A nanobody against the knotted domain of ketol-acid reductoisomerase

A tryptophan on a helix, with methionines on one side and a pair of loop aspartates on the other, marked this site on the C-terminal knotted domain of ketol-acid reductoisomerase (KARI) from Serratia proteamaculans. The binder was a nanobody of 117 residues. Every structure and binding effect described here was predicted by computer, not measured.

The target sequence: SFVAEVKSDLMGEQTILCGMLQAGSLLCFDKLVAEGTDPAYAEKLIQFGWETITEALKQGGITLMMDRLSNPAKLRAYALSEQLKGIMAPLFQKHMDDIISGAFSGGMMADWAEDDVKLLNWREETGKSAFENAPQ

The starting nanobody: QVQLQESGGGLVQAGGSLRLSCAASGSLSSGFGVGWYRQAPGKQRELVAVIEQRLTFYADSVKGRFTISRDNAKNTVYLQMDSLRPEDTAVYYCNARNVSDLGKAYWGQGTQVTVSS

The two are predicted to dock like this:
């Protein structure tokens, strides 16, 4: 149905996954730099890491992606995954509820009517981040 | 640089239909969203509908009656207006924006829609 197609588009690869990728990249970068990693190197590690693990995921799913890790790293990544599911499940449910109720659409229309104030603020704040400005 | 030209306005009886066009001269990147506004005499301009990528959004006052669509090959956005009412009478403006261009916005000159009872 039309509603199912809209849900798929909004929940799928773009909104939720991009939100997680932003948060993961920024948090990982900040931690690496706080522990002494050169910012340009930290940025490259994150960029290359996402490229590599997403290609592996595409080619052979979660198991192929995880096979890139040592066994101790696999165990740690699995444990972290279980913790993250508990944190993210209500966020995913809230996003779906907002799509169904119309709150998602209402928020977009409101920001458009205010000349994209939230979107432009996000772009400005993200563009100022150390991650986006690491020397190449 | 983008220039926008609205067309398709006119006089129509209540219950009738019109299709407005917003044609862009110049290249629109895939990142442009397009919105339709309307402004009735003595009233503030109000946002009516938005199309951004493949998603469409509508003001409550027009849901179910208006449909926004895009033809990328023709660089044109349409507003199909069905079941028109006298309160839909307004000058309709299209507005194009791309957040990647630091919020640079382009406006058309407007097209008059008049719905007679």
């Amino acid at each position: 149905s039309f509603v199912a197609e809209v849900k798929s588009d909004l929940m799928g690869e773009q909104t939720i996954l991009c939100g997680m990728l932003q948060a993961g990249s920024l948090l990982c970068f900040d931690k690496l730099v706080a522990e002494g990693t050169d910012p340009a190197y930290a940025e490259k590690l994150i960029q290359f890491g996402w490229e590599t693990i997403t290609e592996a995921l595409k080619q052979g799913g979660i198991t192929l992606m995880m096979d890139r890790l040592s066994n101790p790293a696999k165990l740690r990544a699995y444990a972290l995954s279980e913790q993250l599911k508990g944190i993210m499940a209500p966020l995913f449910q809230k996003h779906m509820d907002d799509i169904i109720s119309g709150a998602f659409s209402g928020g977009m229309m409101a920001d458009w009517a205010e000349d994209d104030v939230k979107l432009l603020n996000w772009r400005e704040e993200t563009g100022k981040s150390a991650f986006e400005n690491a020397p190449q | 640089q983008v220039q926008l030209q609205e067309s398709g306005g006119g006089l129509v009886q209540a219950g009738g239909s019109l299709r407005l066009s917003c044609a862009a001269s110049g290249s629109l990147s895939s990142g442009f969203g397009v919105g339709w506004y309307r402004q009735a005499p003595g009233k503030q301009r109000e946002l009516v509908a938005v199309i951004e990528q493949r998603l469409t959004f509508y003001a409550d006052s027009v849901k179910g009656r208006f449909t926004i669509s895009r033809d990328n090959a023709k660089n044109t956005v349409y507003l199909q207006m069905d079941s028109l009412r006298p309160e839909d009478t307004a000058v309709y403006y299209c507005n194009a924006r791309n957040v990647s261009d630091l919020g640079k916005a382009y406006w058309g000159q407007g097209t008059q829609v008049t719905v007679s009872s």

Numbering ran straight along each chain, with no antibody scheme, and all mutations were in the binder. In the starting model, the target's Trp112 lay against the binder's Tyr37 and Leu47 from the framework, Val50 from CDR2 and Arg97 from CDR3. Arg97 also formed salt bridges with the target's Asp115 and Asp116. Each trial was built on and compared with the best design so far, the current lead.

The first trial, L102G in CDR3, scored as a predicted gain. The leucine had only grazed the target's Leu120 and Arg123, and glycine still brushed Leu120. The contacts hardly explained the gain, though glycine may have let the loop settle more comfortably. This variant became the current lead.

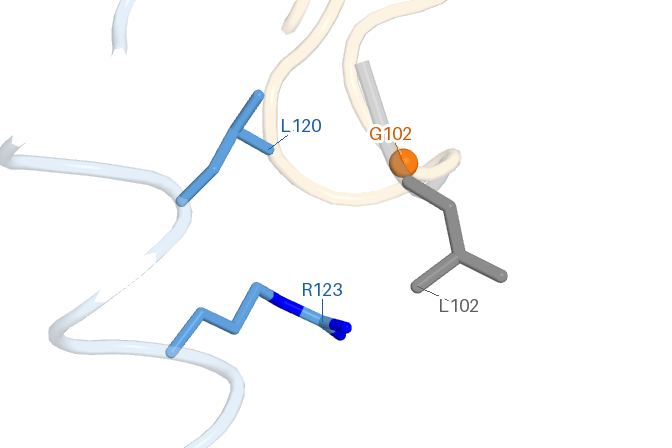
L102G beside the target's Leu120 and Arg123, with the old side chain gray, the new one orange and target residues blue. Only one of the repeated predictions is pictured each time, with dashes for its possible hydrogen bonds; only those that persist from model to model count as bonds in the text.

With F57W in CDR2, the complex was predicted to hold together more tightly. Phenylalanine had rested on the target's Ser105, Met108 and Met109. Tryptophan gave up Met108, while the binder's Glu52 moved against Met108 and Trp112, and some packing elsewhere was lost. No single contact accounted for the improvement. The mutation was carried forward.

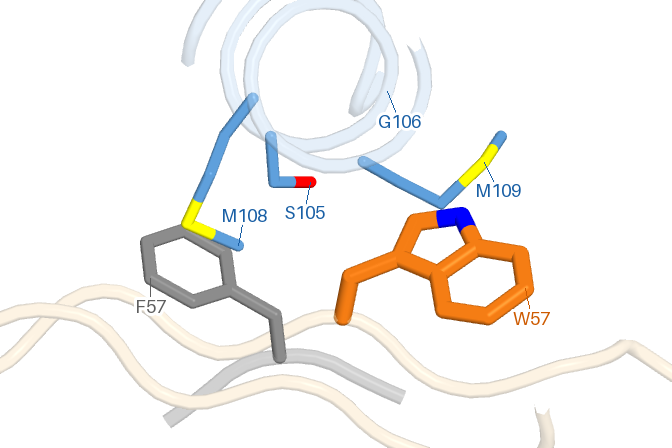
F57W with the target's Ser105, Gly106, Met108 and Met109.

With F32Y+W57D+A105H applied, predicted binding was enhanced. Asp57 kept the tryptophan's contacts with the target's Ser105 and Met109 and added a hydrogen bond to the backbone of Gly106. In CDR3, His105 reached the target's Asp115, where alanine had made no lasting contact. Position 32, in CDR1, had no stable contact before or after. The credit could not be divided, and all three mutations entered the current lead.

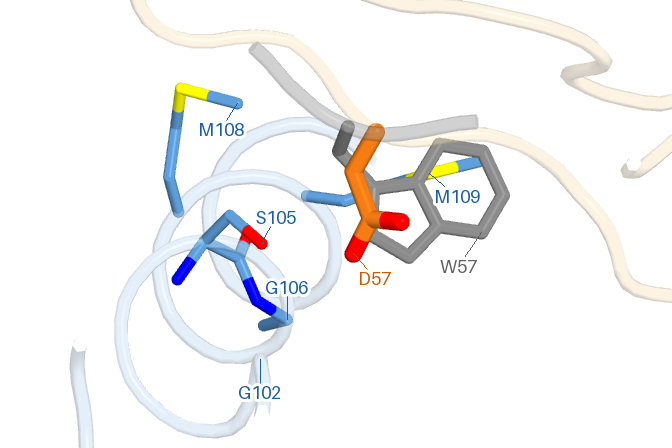
W57D with the target's Gly102, Ser105, Gly106, Met108 and Met109.

The variant R54F+L55D+S100I gave a large loss in predicted affinity. In CDR2, position 54 lost its salt bridge to the target's Asp9. Leu55 had covered the target's Phe104, Ser105 and Met108, but aspartate touched only Met108, and the binder's Asp57 traded its hydrogen bond to Gly106 for one to Met108. Position 100 remained marginal. A charge on that greasy patch was a plausible, unisolated cause, and the set was dropped.

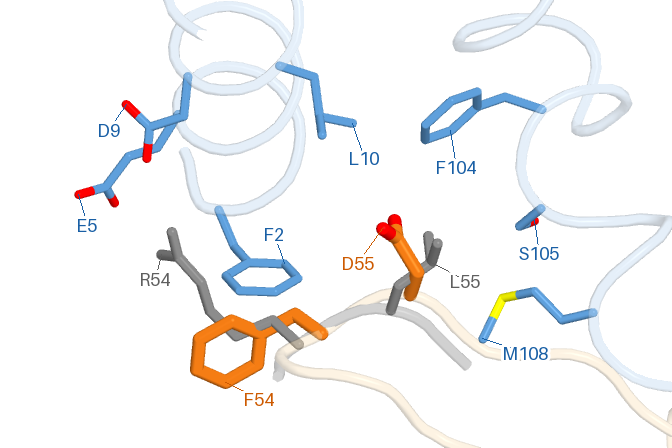
L55D and R54F with the target's Phe2, Glu5, Asp9, Leu10, Phe104, Ser105 and Met108.

R54D on its own scored as neutral in the prediction. The salt bridge to the target's Asp9 vanished and nothing replaced it. Exposed ion pairs often contribute little, since water competes for both partners, and this suggested that the previous loss had other causes. The current lead kept Arg54.

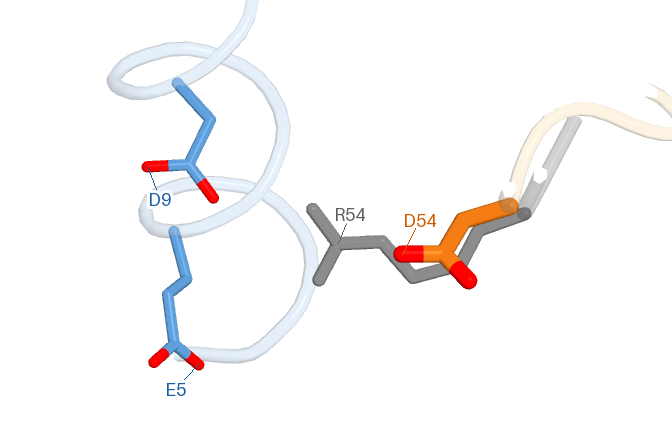
R54D with the target's Glu5 and Asp9.

The complex with G33R, in CDR1, was predicted to be far weaker. Glycine had just skimmed the target's Trp112, whereas arginine lay against it and formed a salt bridge with Asp116. Those contacts looked attractive, but the binder's Arg97 and His105 rearranged around Asp115, and its Val99 left Asp116. A long cation probably crowded a spot that Arg97 already served. Glycine stayed.

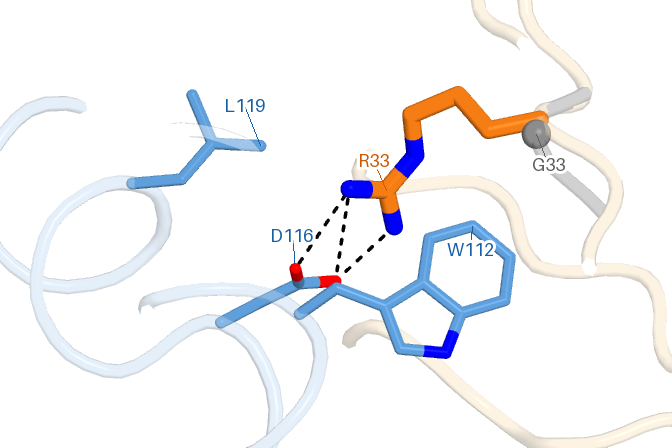
G33R with the target's Trp112, Asp116 and Leu119.

With D57M applied, predicted binding was sharply reduced. Methionine added contact with the target's Met108 but could not make the side-chain hydrogen bond to the backbone of Gly106, and the binder's Leu55 slipped off the target's Ser105. That polar anchor was apparently worth more than extra hydrophobic contact. Asp57 was retained.

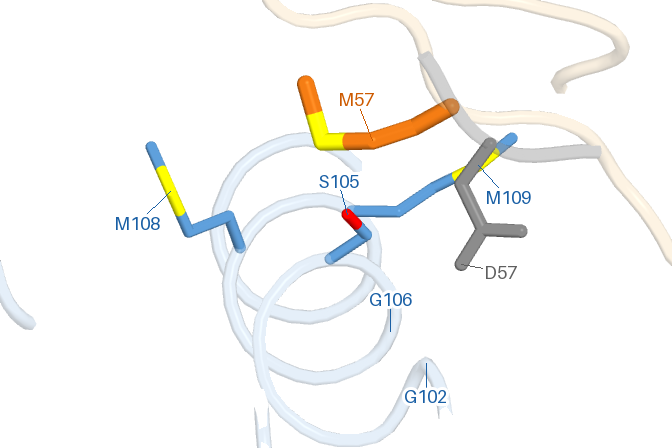
D57M with the target's Gly102, Ser105, Gly106, Met108 and Met109.

The CDR2 variant Y58E came out at parity in predicted affinity. Both side chains merely brushed the target's Met109, and a new hydrogen bond from the binder's Asp57 to the target's Ser105 brought no clear benefit. The current lead was unchanged.

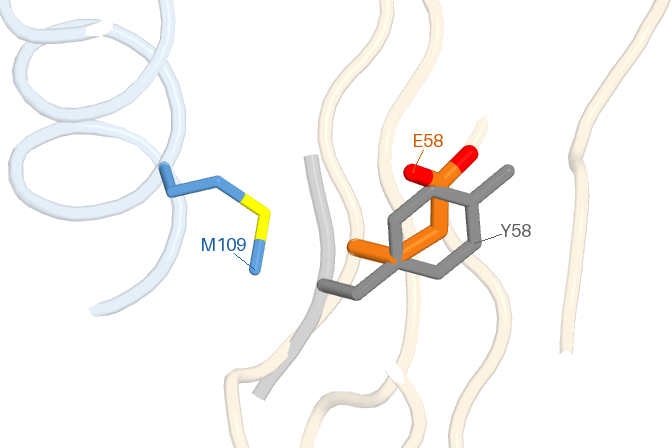
Y58E beside the target's Met109.

D57E+A59D+R97Y scored as a heavy predicted loss. The variant could not be placed reliably on the target, so its contacts were unknown. It had altered the residue bonded to the target's Gly106, put a charge near Met109, and removed the arginine that engaged Trp112, Asp115 and Asp116. This trial alone could not apportion the damage, and none of it was kept.

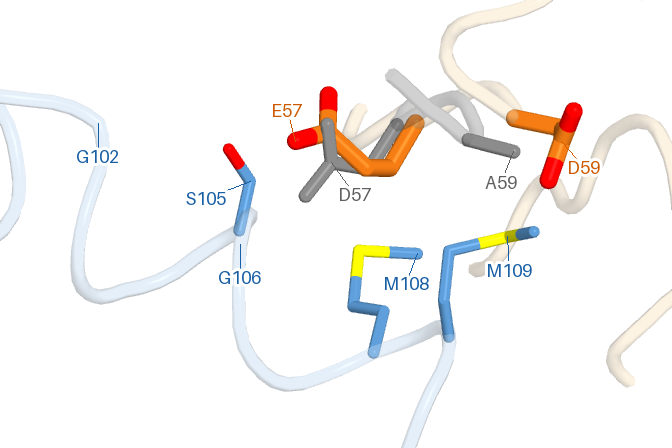
D57E and A59D with the target's Gly102, Ser105, Gly106, Met108 and Met109.

The complex with D57F+G102R+H105N was predicted to bind less tightly. Phenylalanine regained the target's Met108 but forfeited the bond to Gly106, and the binder's Leu55 came away from its whole patch. Arg102 found no lasting partner, and Asn105 lost the histidine's contact with the target's Asp115. The result echoed D57M, although any of these mutations could have contributed. They were set aside.

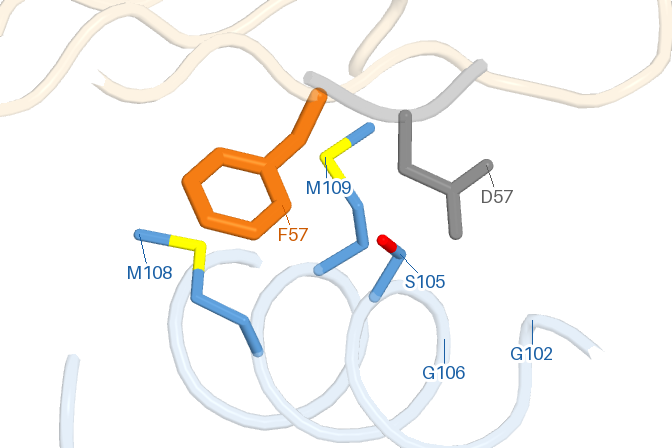
D57F with the target's Gly102, Ser105, Gly106, Met108 and Met109.

With R54D+L55A+R97K applied, binding was expected to weaken. Lysine preserved the arginine's salt bridges and its hydrogen bond to the target's Trp112 backbone, though the binder's His105 left Asp115. Alanine at 55 reached only the target's Met108. Because R54D alone had been neutral, suspicion fell on the shrunken side chain at 55 or on the lysine. The current lead stood.

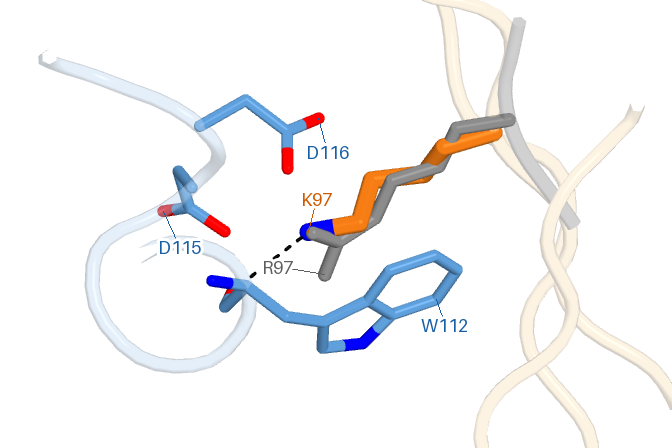
R97K with the target's Trp112, Asp115 and Asp116.

The variant L55R showed a steep fall in predicted affinity. Arginine still touched the target's Phe104 and Met108, and even gained a salt bridge to Glu13. However, it left the target's Ser105, and the binder's Asp57 lost its bond to Gly106. The long side chain may have pulled CDR2 out of position, so leucine stayed.

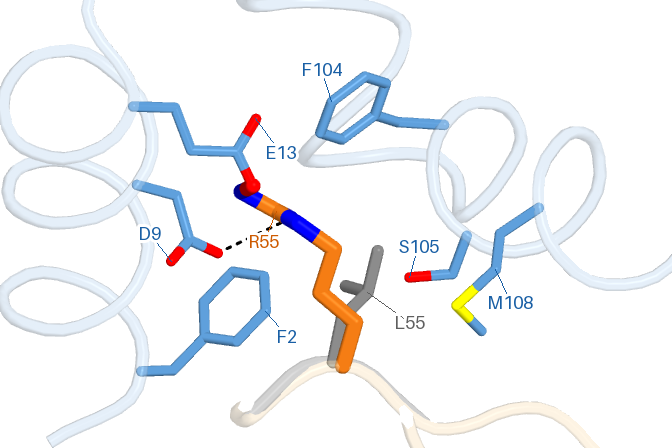
L55R with the target's Phe2, Asp9, Glu13, Phe104, Ser105 and Met108.

Y58T scored as neutral for predicted binding. Threonine, like tyrosine and glutamate before it, made only glancing contact with the target's Met109, so this position seemed indifferent to size and charge. The mutation was not adopted.

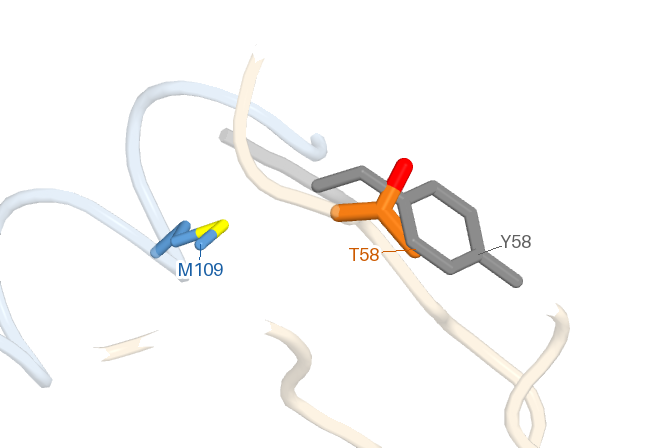
Y58T beside the target's Met109.

The complex with V50I+L55E+S100R was predicted to be about as tight as the current lead's. Isoleucine kept valine's contacts with the target's Met108, Met109 and Trp112. Glu55 left the target's Ser105 but held Phe104 and Met108, and the binder's Asp57 stayed bonded to Gly106. Arg100 met the target's Arg123, a like charge. Position 55 could evidently carry a charge in this company, though opposing effects may have cancelled. Nothing was carried forward.

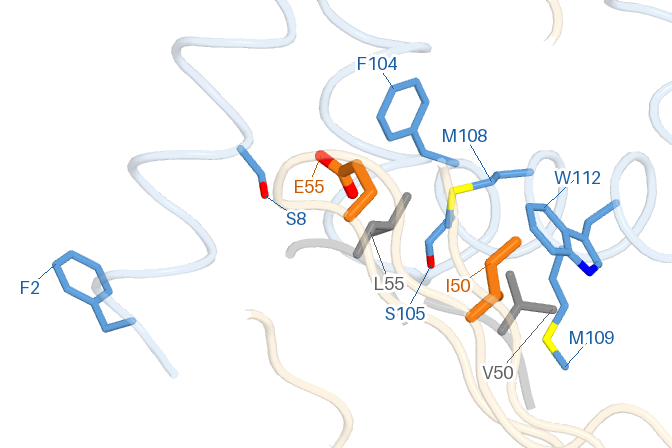
L55E and V50I with the target's Phe2, Ser8, Phe104, Ser105, Met108, Met109 and Trp112.

With R97Y applied alone, predicted binding collapsed, and again no trustworthy complex emerged. Arginine had lain against the target's Trp112, hydrogen-bonded to its backbone and paired with Asp115 and Asp116. Tyrosine offered a ring but no positive charge for that acidic loop. This mutation was enough to explain the earlier triple's loss, and Arg97 remained.

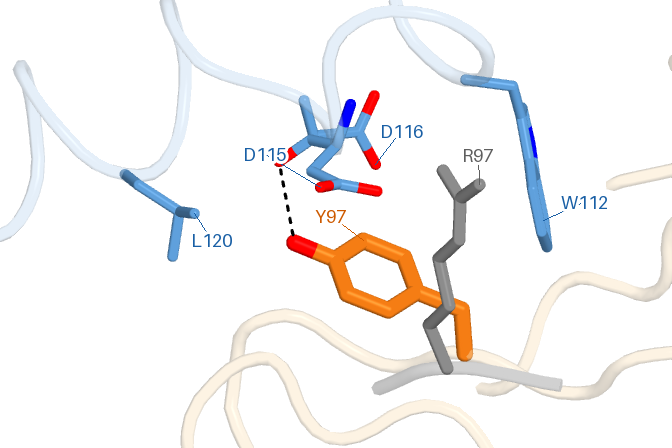
R97Y with the target's Trp112, Asp115, Asp116 and Leu120.

The CDR3 variant G103F left predicted affinity about level. Glycine had scarcely reached the target's Leu120, while phenylalanine spread over Leu119, Leu120, Trp122 and Arg123. Meanwhile, the binder's Tyr37 and Arg97 lost their hydrogen bonds to Trp112, and Arg97 lost its salt bridge to Asp115. New packing at the edge seemed to be paid for at the center, and the mutation was not kept.

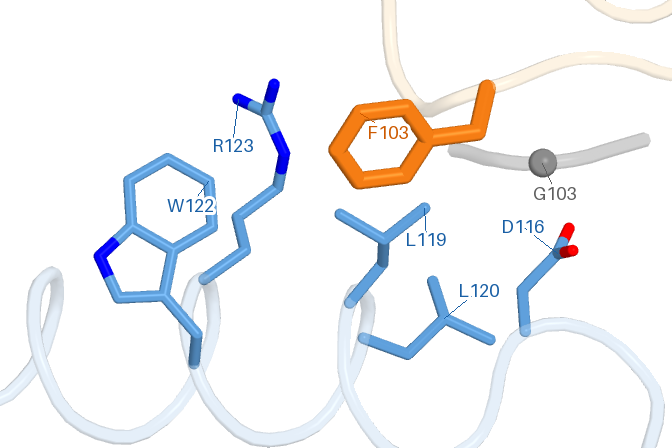
G103F with the target's Asp116, Leu119, Leu120, Trp122 and Arg123.

The best design overall was therefore the one from the third trial, F32Y+F57D+L102G+A105H relative to the start. It was predicted to bind far better than the starting nanobody, with moderate confidence in the modelled interface.

Its sequence: QVQLQESGGGLVQAGGSLRLSCAASGSLSSGYGVGWYRQAPGKQRELVAVIEQRLTDYADSVKGRFTISRDNAKNTVYLQMDSLRPEDTAVYYCNARNVSDGGKHYWGQGTQVTVSS

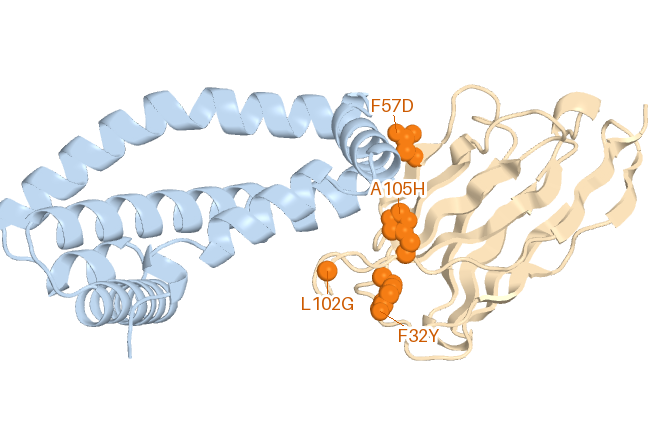
The whole final complex, with the target pale blue, the binder pale orange and side chains that differ from the start as orange spheres.

Taken together, the predictions favored a binder that surrounded the target's Trp112 and neighboring methionines with Tyr37, Leu47 and a compact hydrophobic residue at 50. They favored a long cation at 97, with arginine the best supported, facing the target's Asp115 and Asp116. In CDR2 they favored aspartate at 57, bonded to the target's Gly106 backbone, and leucine at 55, covering Phe104 and Met108. Glycine suited 33 and 102, while histidine at 105 and tyrosine at 32 helped only as part of a set, if at all. Positions 54 and 58 appeared tolerant. The changes to avoid were tyrosine at 97, arginine at 33 or 55, and trading Asp57 for a hydrophobic side chain. In these models, added salt bridges or packing brought no gain when they disturbed the anchors at 57 and 97.